A design review of a minibinder against a bacterial tautomerase

The binder covers a patch of the tautomerase made up of a proline-containing stretch near the front of the chain, a helix near its far end, and the N-terminus and loops beside them. The patch mixes aromatic and aliphatic side chains with several charged ones. Every structure and outcome here is computed, not measured, and each effect rests on how a prediction rates the interface.

Target sequence: MPIYTCTTAQGTLKAGAKGELAAEITRIHAEINHVPPAYVNVVFSELPQDSVYVGGEPGAPLLISGWARRGHPQEETTRLALELSAAASRITGIPERRILVVIQDSPARSAVEGGQVLPDPGQEKEWLSRHEA

Starting binder, 69 residues: SRVILRWLRQLLIYAFEKGFISREDFERASRMYDRMATDGSVSYVEFWEALEEAFKRNGGPEINHTIFG

Backbone model:
Amino acid sequence: MPIYTCTTAQGTLKAGAKGELAAEITRIHAEINHVPPAYVNVVFSELPQDSVYVGGEPGAPLLISGWARRGHPQEETTRLALELSAAASRITGIPERRILVVIQDSPARSAVEGGQVLPDPGQEKEWLSRHEA
Amino acid sequence: SRVILRWLRQLLIYAFEKGFISREDFERASRMYDRMATDGSVSYVEFWEALEEAFKRNGGPEINHTIFG
């Protein structure tokens, strides 16, 4: 259910870094938010170098955008962003000053997965009752 | 729904791997899952309630708030 998009300029990531980063993002999210790792989606977008700018100049940042259901404590979200930034730096060799992590949330009703409108945290039992076959 | 069944199975496996539920409760809930998935003789709500009780018995986190991400 959570979605992480990692955006870079082409040539920023070394071989094998995507797989390692996807696994570590998944592990950290699952640990902090107490969710099955199988729920975490990680996507990579590598753009032409002339499509990526920092401070108005061509650059090579690592941009990690996260989405999750609203309802997690803010301190968990802050911890998650900090741990993702540190882990991404370890895995990629990119210094944290070139890494940006943003985690946003929305009401679960704004998301559809597997053809299902998602339940808000704490509404799962009522949601399951409505989906009984 | 195949998607809901997949999510519930992943939750069950995760709960056991993290130590949120006992082995005995995992085995019982696995049998309930099989009945739920095969012929619906266990409802989604019955399965969920069994997991809630298993978490409580083993001192796991509150299932209603955190488990779906």

At the start, the binder's first helix lies along the target's A30 to Y39 stretch and reaches across to W127 and H131. Its third helix meets the target from E124 to E132, and its fourth touches M1, G122 and E124. Each design applies one or more swaps to the working design, meaning the best so far.

Design 1. The predicted consequence of L11A is strengthened binding. In the first helix, leucine and alanine alike only graze the target's P36 and Y39. The changes come elsewhere: binder Q10, F20 and H65 gain packing on target P36, H34 and H72 respectively, while some contacts with target K125, W127 and L128 disappear. The smaller side chain may let the binder settle closer to the H34 loop. L11A is carried forward.

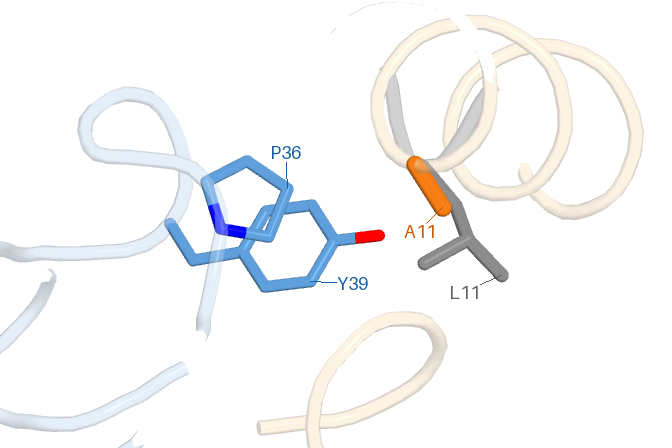
L11A beside target P36 and Y39, with the old side chain gray, the new one orange and target residues blue, as in all close-ups. Dashes in these pictures mark polar contacts in a single prediction; only those that persist from model to model count as bonds in the text.

Design 2. Variant V3L has lower predicted target affinity than the working design. Near the start of the first helix, valine rests on the target's G114 and Q116, whereas leucine keeps only G114. Binder Q10 also leaves target Y39, and binder F68 leaves target L128. The longer side chain seems to fit this loop less well, and valine stays.

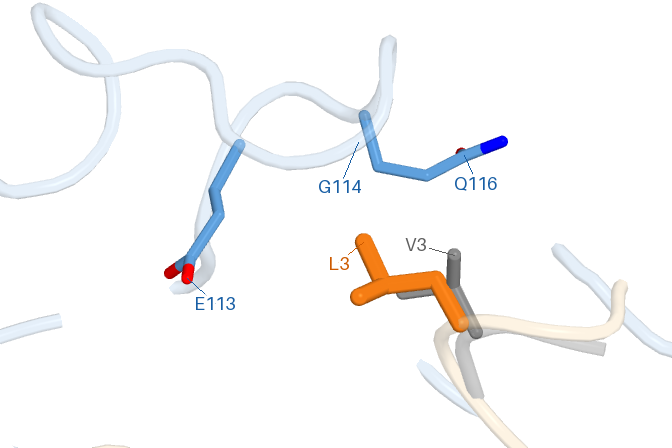
V3L with target E113, G114 and Q116.

Design 3. In the F20K variant, the modelled bond with the target is far weaker than in the working design. F20, in a binder loop, packs against the target's H34, which lysine hardly reaches. Binder T66 also loses its hydrogen bond to the H34 backbone. A flexible, charged chain is probably a poor substitute for a flat ring against histidine, and the swap is dropped.

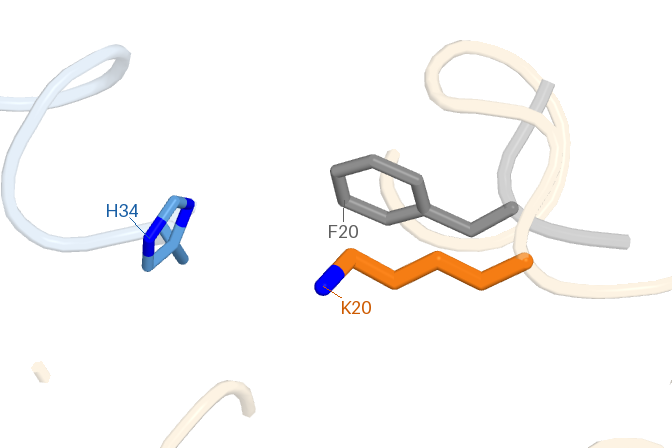
F20K with target H34.

Design 4. Combining Y14L, F20Y and T66L greatly weakens predicted binding. In the first helix, Y14 hydrogen-bonds to the target's A30 backbone and covers H34 through P37, while leucine holds only V35 and P36. Tyrosine at 20 trades packing on target H34 for a hydrogen bond to it. Leucine at 66, in the fourth helix, cannot make threonine's bond to the H34 backbone. All three alter the grip on one loop, so none can be singled out, and none is kept.

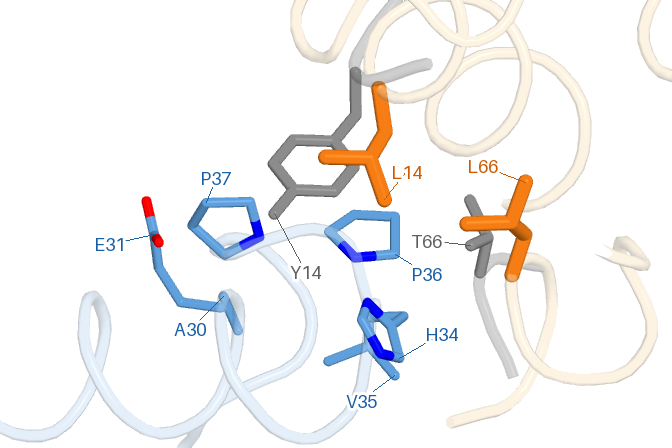
Y14L and T66L with target A30, E31 and H34 through P37.

Design 5. With Y44L, E49D and G69S together, computed affinity is far lower than the working design's. In the third helix, leucine keeps tyrosine's contacts with target L128, H131 and E132, and aspartate keeps the salt bridge to target K125 but not the packing. At the binder's C-terminus, serine gives up glycine's backbone bond to target R69 and engages target H72, which binder H65 leaves. These contacts do not clearly account for so large a loss. The set is discarded.

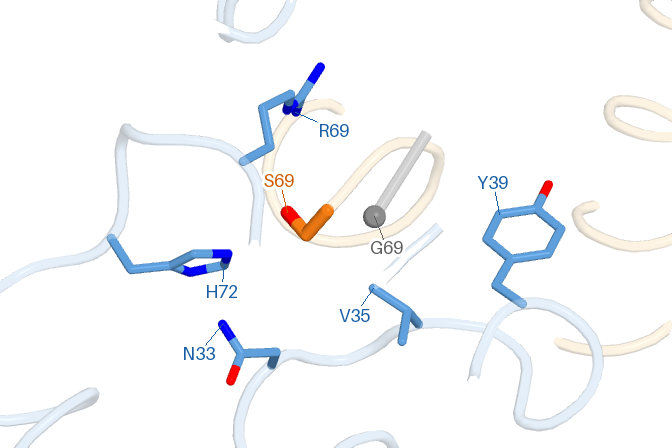
G69S with target N33, V35, Y39, R69 and H72.

Design 6. In the variant carrying Y14F, E49D and H65N, the predicted bond with the target is stronger than in the working design. Phenylalanine lacks the hydroxyl that bonded to target A30, but packs there instead and still covers H34 through P37. D49 retains the salt bridge to target K125. In the fourth helix, asparagine keeps histidine's packing on target H72, lets go of P121 and adds a hydrogen bond to R69. Credit cannot be divided, although E49D, also present in design 5, is evidently tolerable here. All three swaps join L11A in the working design.

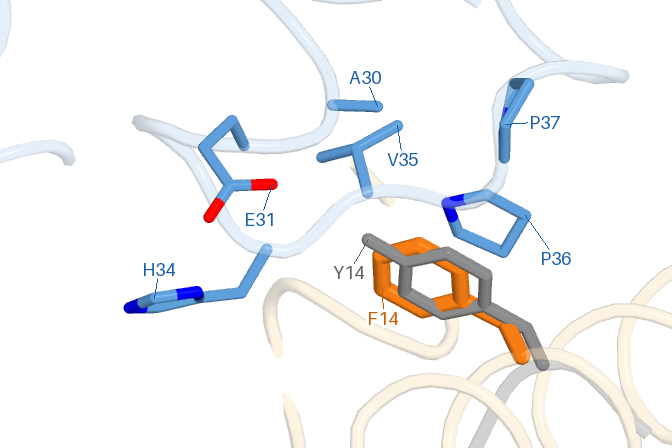
Y14F with target A30, E31 and H34 through P37.

Design 7. The computed consequence of P61G is greatly weakened binding. Proline, in the loop before the fourth helix, sits against the target's H34, while glycine makes no lasting contact. Binder F20 comes off H34 too, and binder N64 loses its backbone bond to target R69. Proline likely supplies both a packing surface and the stiffness that positions the following helix, and it is retained.

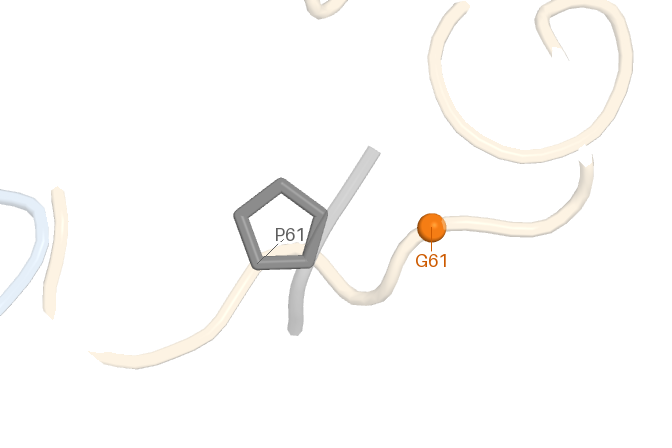
P61G, with the old binder laid onto the new pose and no target residue close enough to be drawn.

Design 8. Variant F68Y has far lower predicted affinity than the working design. At the end of the fourth helix, F68 nestles among the target's M1, P119, E124, W127 and L128. Tyrosine keeps much of this and gains R69 and L118, but loses L128, and binder N65 loses its bond to target R69. The largely nonpolar site may be unable to take a hydroxyl without shifting the ring. Phenylalanine stays.

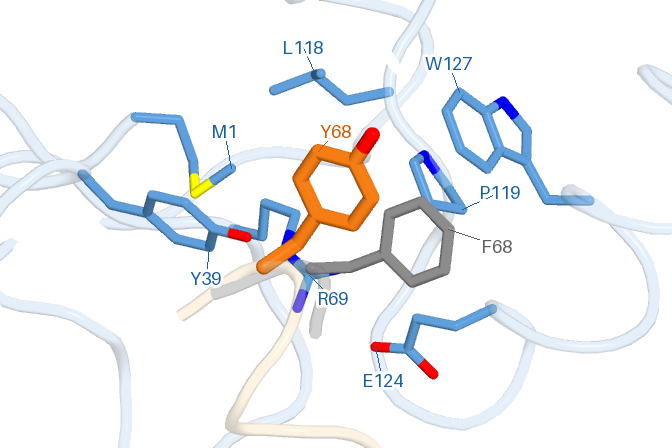
F68Y with target M1, Y39, R69, L118, P119, E124 and W127.

Design 9. In the F14H variant, the modelled bond with the target is weaker than in the working design. Histidine still packs on the target's V35, P36 and P37 and adds a hydrogen bond to the V35 backbone, but no longer reaches A30 or H34. Broad coverage by a larger, less polar ring appears to be worth more than that bond, and F14 remains.

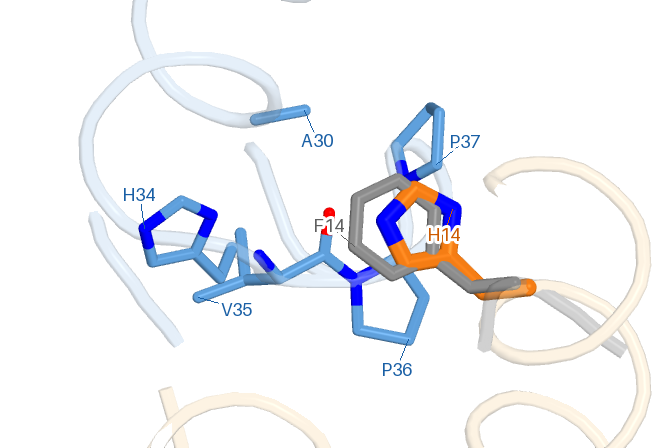
F14H with target A30 and H34 through P37.

Design 10. W7Y is predicted to weaken binding. This first-helix tryptophan packs on the target's M1, Y39, E113 and L118. Tyrosine preserves most of that, along with the backbone bond to Y39, but replaces the packing on E113 with a hydrogen bond. The wider indole probably fills the space better, and the swap is not adopted.

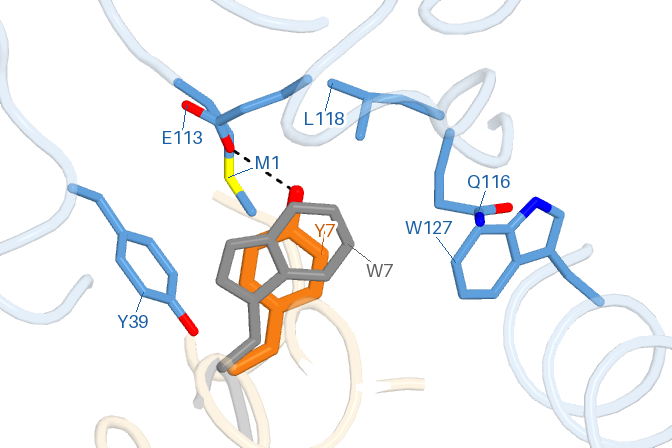
W7Y with target M1, Y39, E113, Q116, L118 and W127.

Design 11. For variant F20R, computed affinity is far below that of the working design. Arginine only brushes the target's H34, where phenylalanine packed, and binder P61 loses its hold on H34 as well. Together with the lysine of design 3, this suggests that a long, positively charged chain cannot stand in for the ring. F20 is kept.

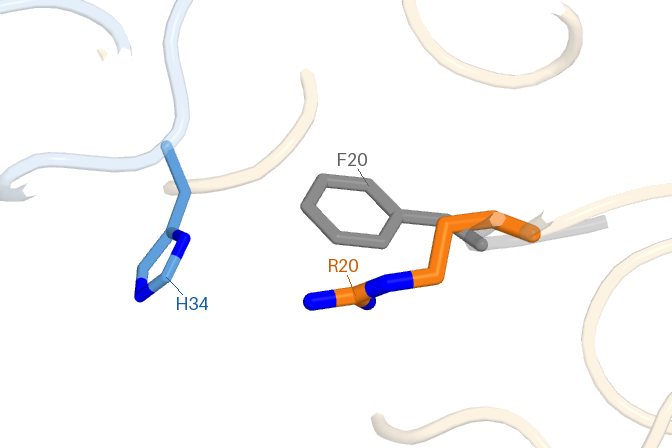
F20R with target H34.

Design 12. In the N64I variant, the predicted bond with the target is much weaker than in the working design. N64, in the fourth helix, packs on and hydrogen-bonds to the target's E124, while its backbone bonds to target R69. Isoleucine has no stable contact, and neighbouring binder N65 also loses its bond to R69. A nonpolar side chain seems ill suited to these charged partners, and the swap is set aside.

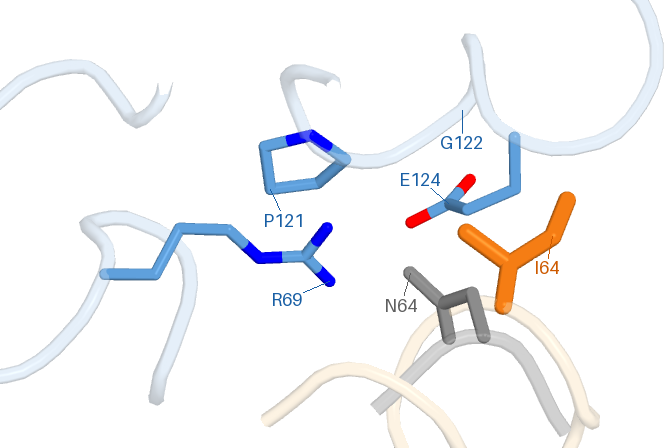
N64I with target R69, P121, G122 and E124.

Design 13. The modelled consequence of N64Y is greatly weakened binding. Tyrosine does reach the target, packing on P121 and E124, but makes neither of asparagine's hydrogen bonds. Binder N65 also detaches from target R69 and H72. With design 12, this implies that the position needs a compact hydrogen-bonding side chain more than it needs bulk. N64 stays.

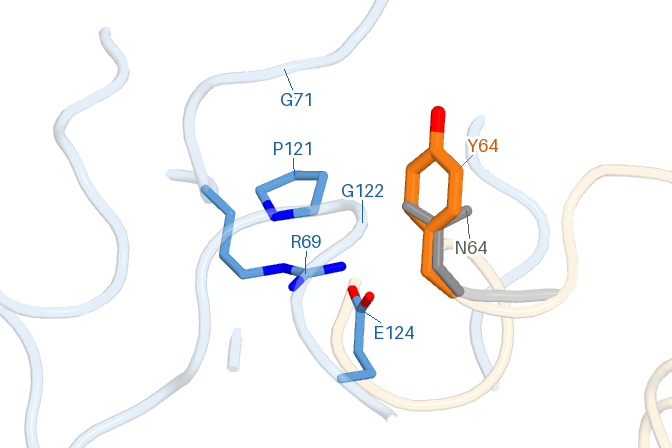
N64Y with target R69, G71, P121, G122 and E124.

Design 14. The variant with F14L, S43P and N65G has far lower predicted affinity than the working design. Leucine at 14 loses the target's A30 and P37. In the loop before the third helix, proline, like serine, scarcely meets target E132. Glycine at 65 gives up the bond to target R69 and the packing on H72, and binder K18 loses its salt bridge to target E31. The swaps at 14 and 65 are plausible causes, but neither is isolated. None is carried forward.

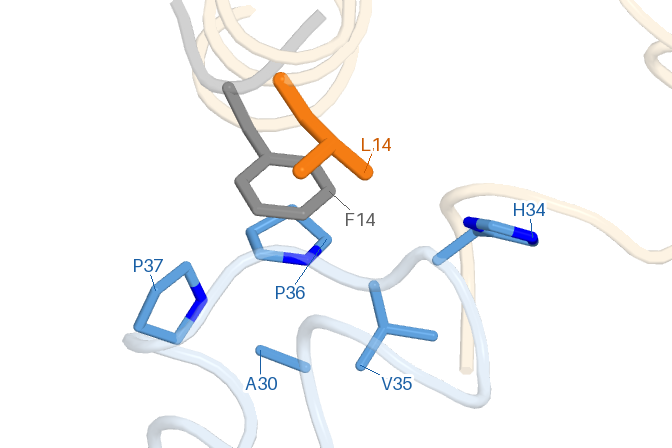
F14L with target A30 and H34 through P37.

Design 15. In the I67V variant, the computed bond with the target is about as strong as in the working design. This fourth-helix residue hydrogen-bonds to the target's Y39 through its backbone, which valine does equally well. That probably explains why trimming the side chain matters little. With no clear gain, isoleucine stays.

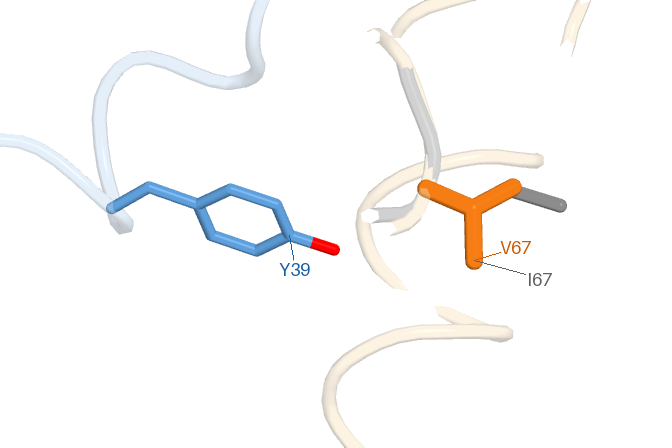
I67V with target Y39.

Design 16. Making I4Y, A11N and F14L together greatly weakens predicted binding. All lie in the first helix, where I4 packs on the target's W127 and H131, A11 sits lightly by P36 and Y39, and F14 covers A30 and the H34 loop. The variant cannot be placed reliably on the target, so its contacts offer no explanation. Crowding at 4 or 11 and lost coverage at 14 are all possible. The set is dropped.

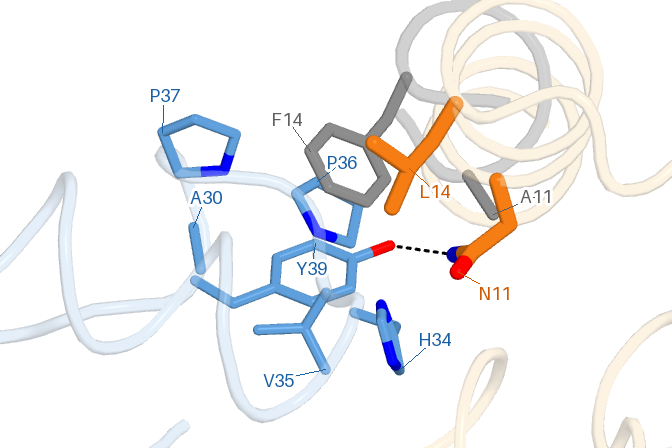
F14L and A11N with target A30, H34 through P37, and Y39.

Design 17. Variant F68E shows far lower modelled affinity than the working design. Glutamate leaves the site lined by the target's M1, P119, W127 and L128, meeting Y39 and forming a salt bridge with R69 instead. Binder W7 also loses its packing on target M1 and Y39. The new charge pair apparently cannot repay the lost nonpolar packing. As in design 8, a more polar residue fares poorly, and F68 remains.

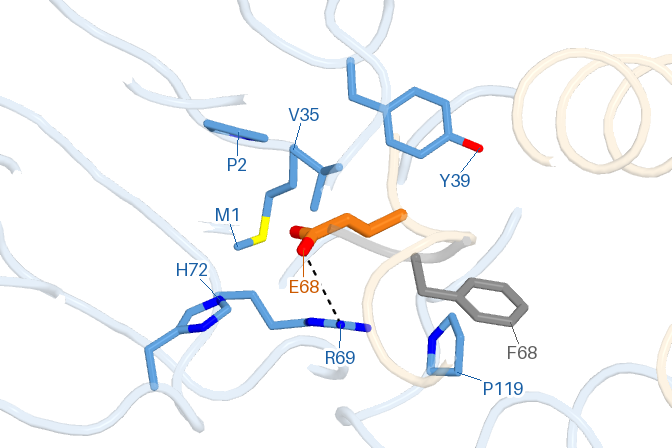
F68E with target M1, P2, V35, Y39, R69, H72 and P119.

Design 18. In the variant with Q10M, K18R and V45P, the predicted bond with the target is weaker than in the working design. In the first helix, methionine keeps the target's P36 and Y39 but loses A38, and arginine trades lysine's salt bridge with target E31 for a bond to the A30 backbone. In the third helix, proline shifts from target L128 to K125, keeps S129 and loses the backbone bond to E132. Any of these could contribute, and none is adopted.

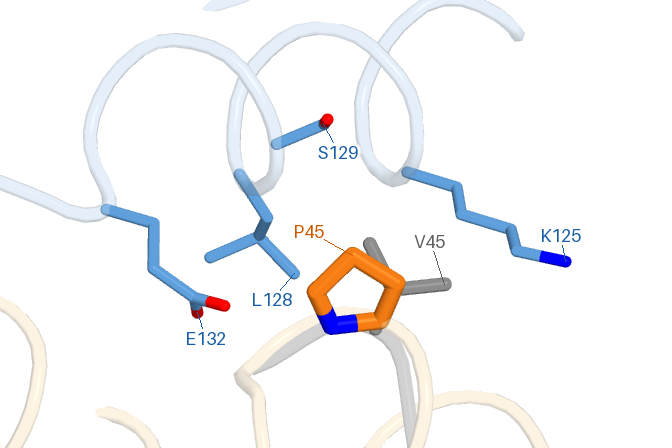
V45P with target K125, L128, S129 and E132.

The best design overall is design 6, which carries L11A, Y14F, E49D and H65N. It is predicted to bind far better than the starting binder, and its interface is modelled with confidence.

Final binder: SRVILRWLRQALIFAFEKGFISREDFERASRMYDRMATDGSVSYVEFWDALEEAFKRNGGPEINNTIFG

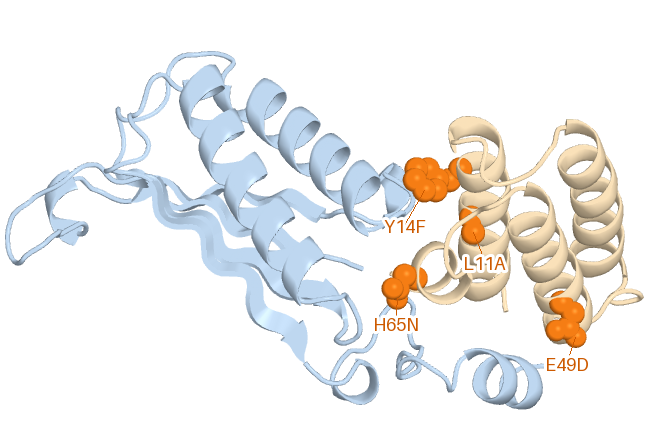
The whole final complex, with the target pale blue, the binder pale orange and the side chains that differ from the start as orange spheres.

The predictions favor a binder that grips two regions of this target with well-fitted nonpolar side chains. On the target's A30 to Y39 stretch, they favor phenylalanine at binder positions 14 and 20, proline at 61 and a small residue at 11. Around the target's M1, L118, W127 and L128, they favor tryptophan at binder position 7 and phenylalanine at 68, with valine at 3 against the nearby G114 loop. Binder I4, Y44, V45 and W48 cover the target's last helix, though none is tested alone.

Among polar contacts, the predictions favor asparagine at binder position 64, facing the target's E124 and R69. The best design also pairs binder N65 with target R69, T66 with the H34 backbone, K18 with E31 and D49 with K125, but their separate contributions are unknown. Position 67 accepts isoleucine or valine.

The swaps to avoid, by these predictions, are positive charge at binder position 20, glycine at 61, bulky or nonpolar residues at 64, a hydroxyl or negative charge at 68, and smaller rings at 7 and 14. At 7, 14 and 68, a new hydrogen bond or salt bridge does not make up for the packing it displaces.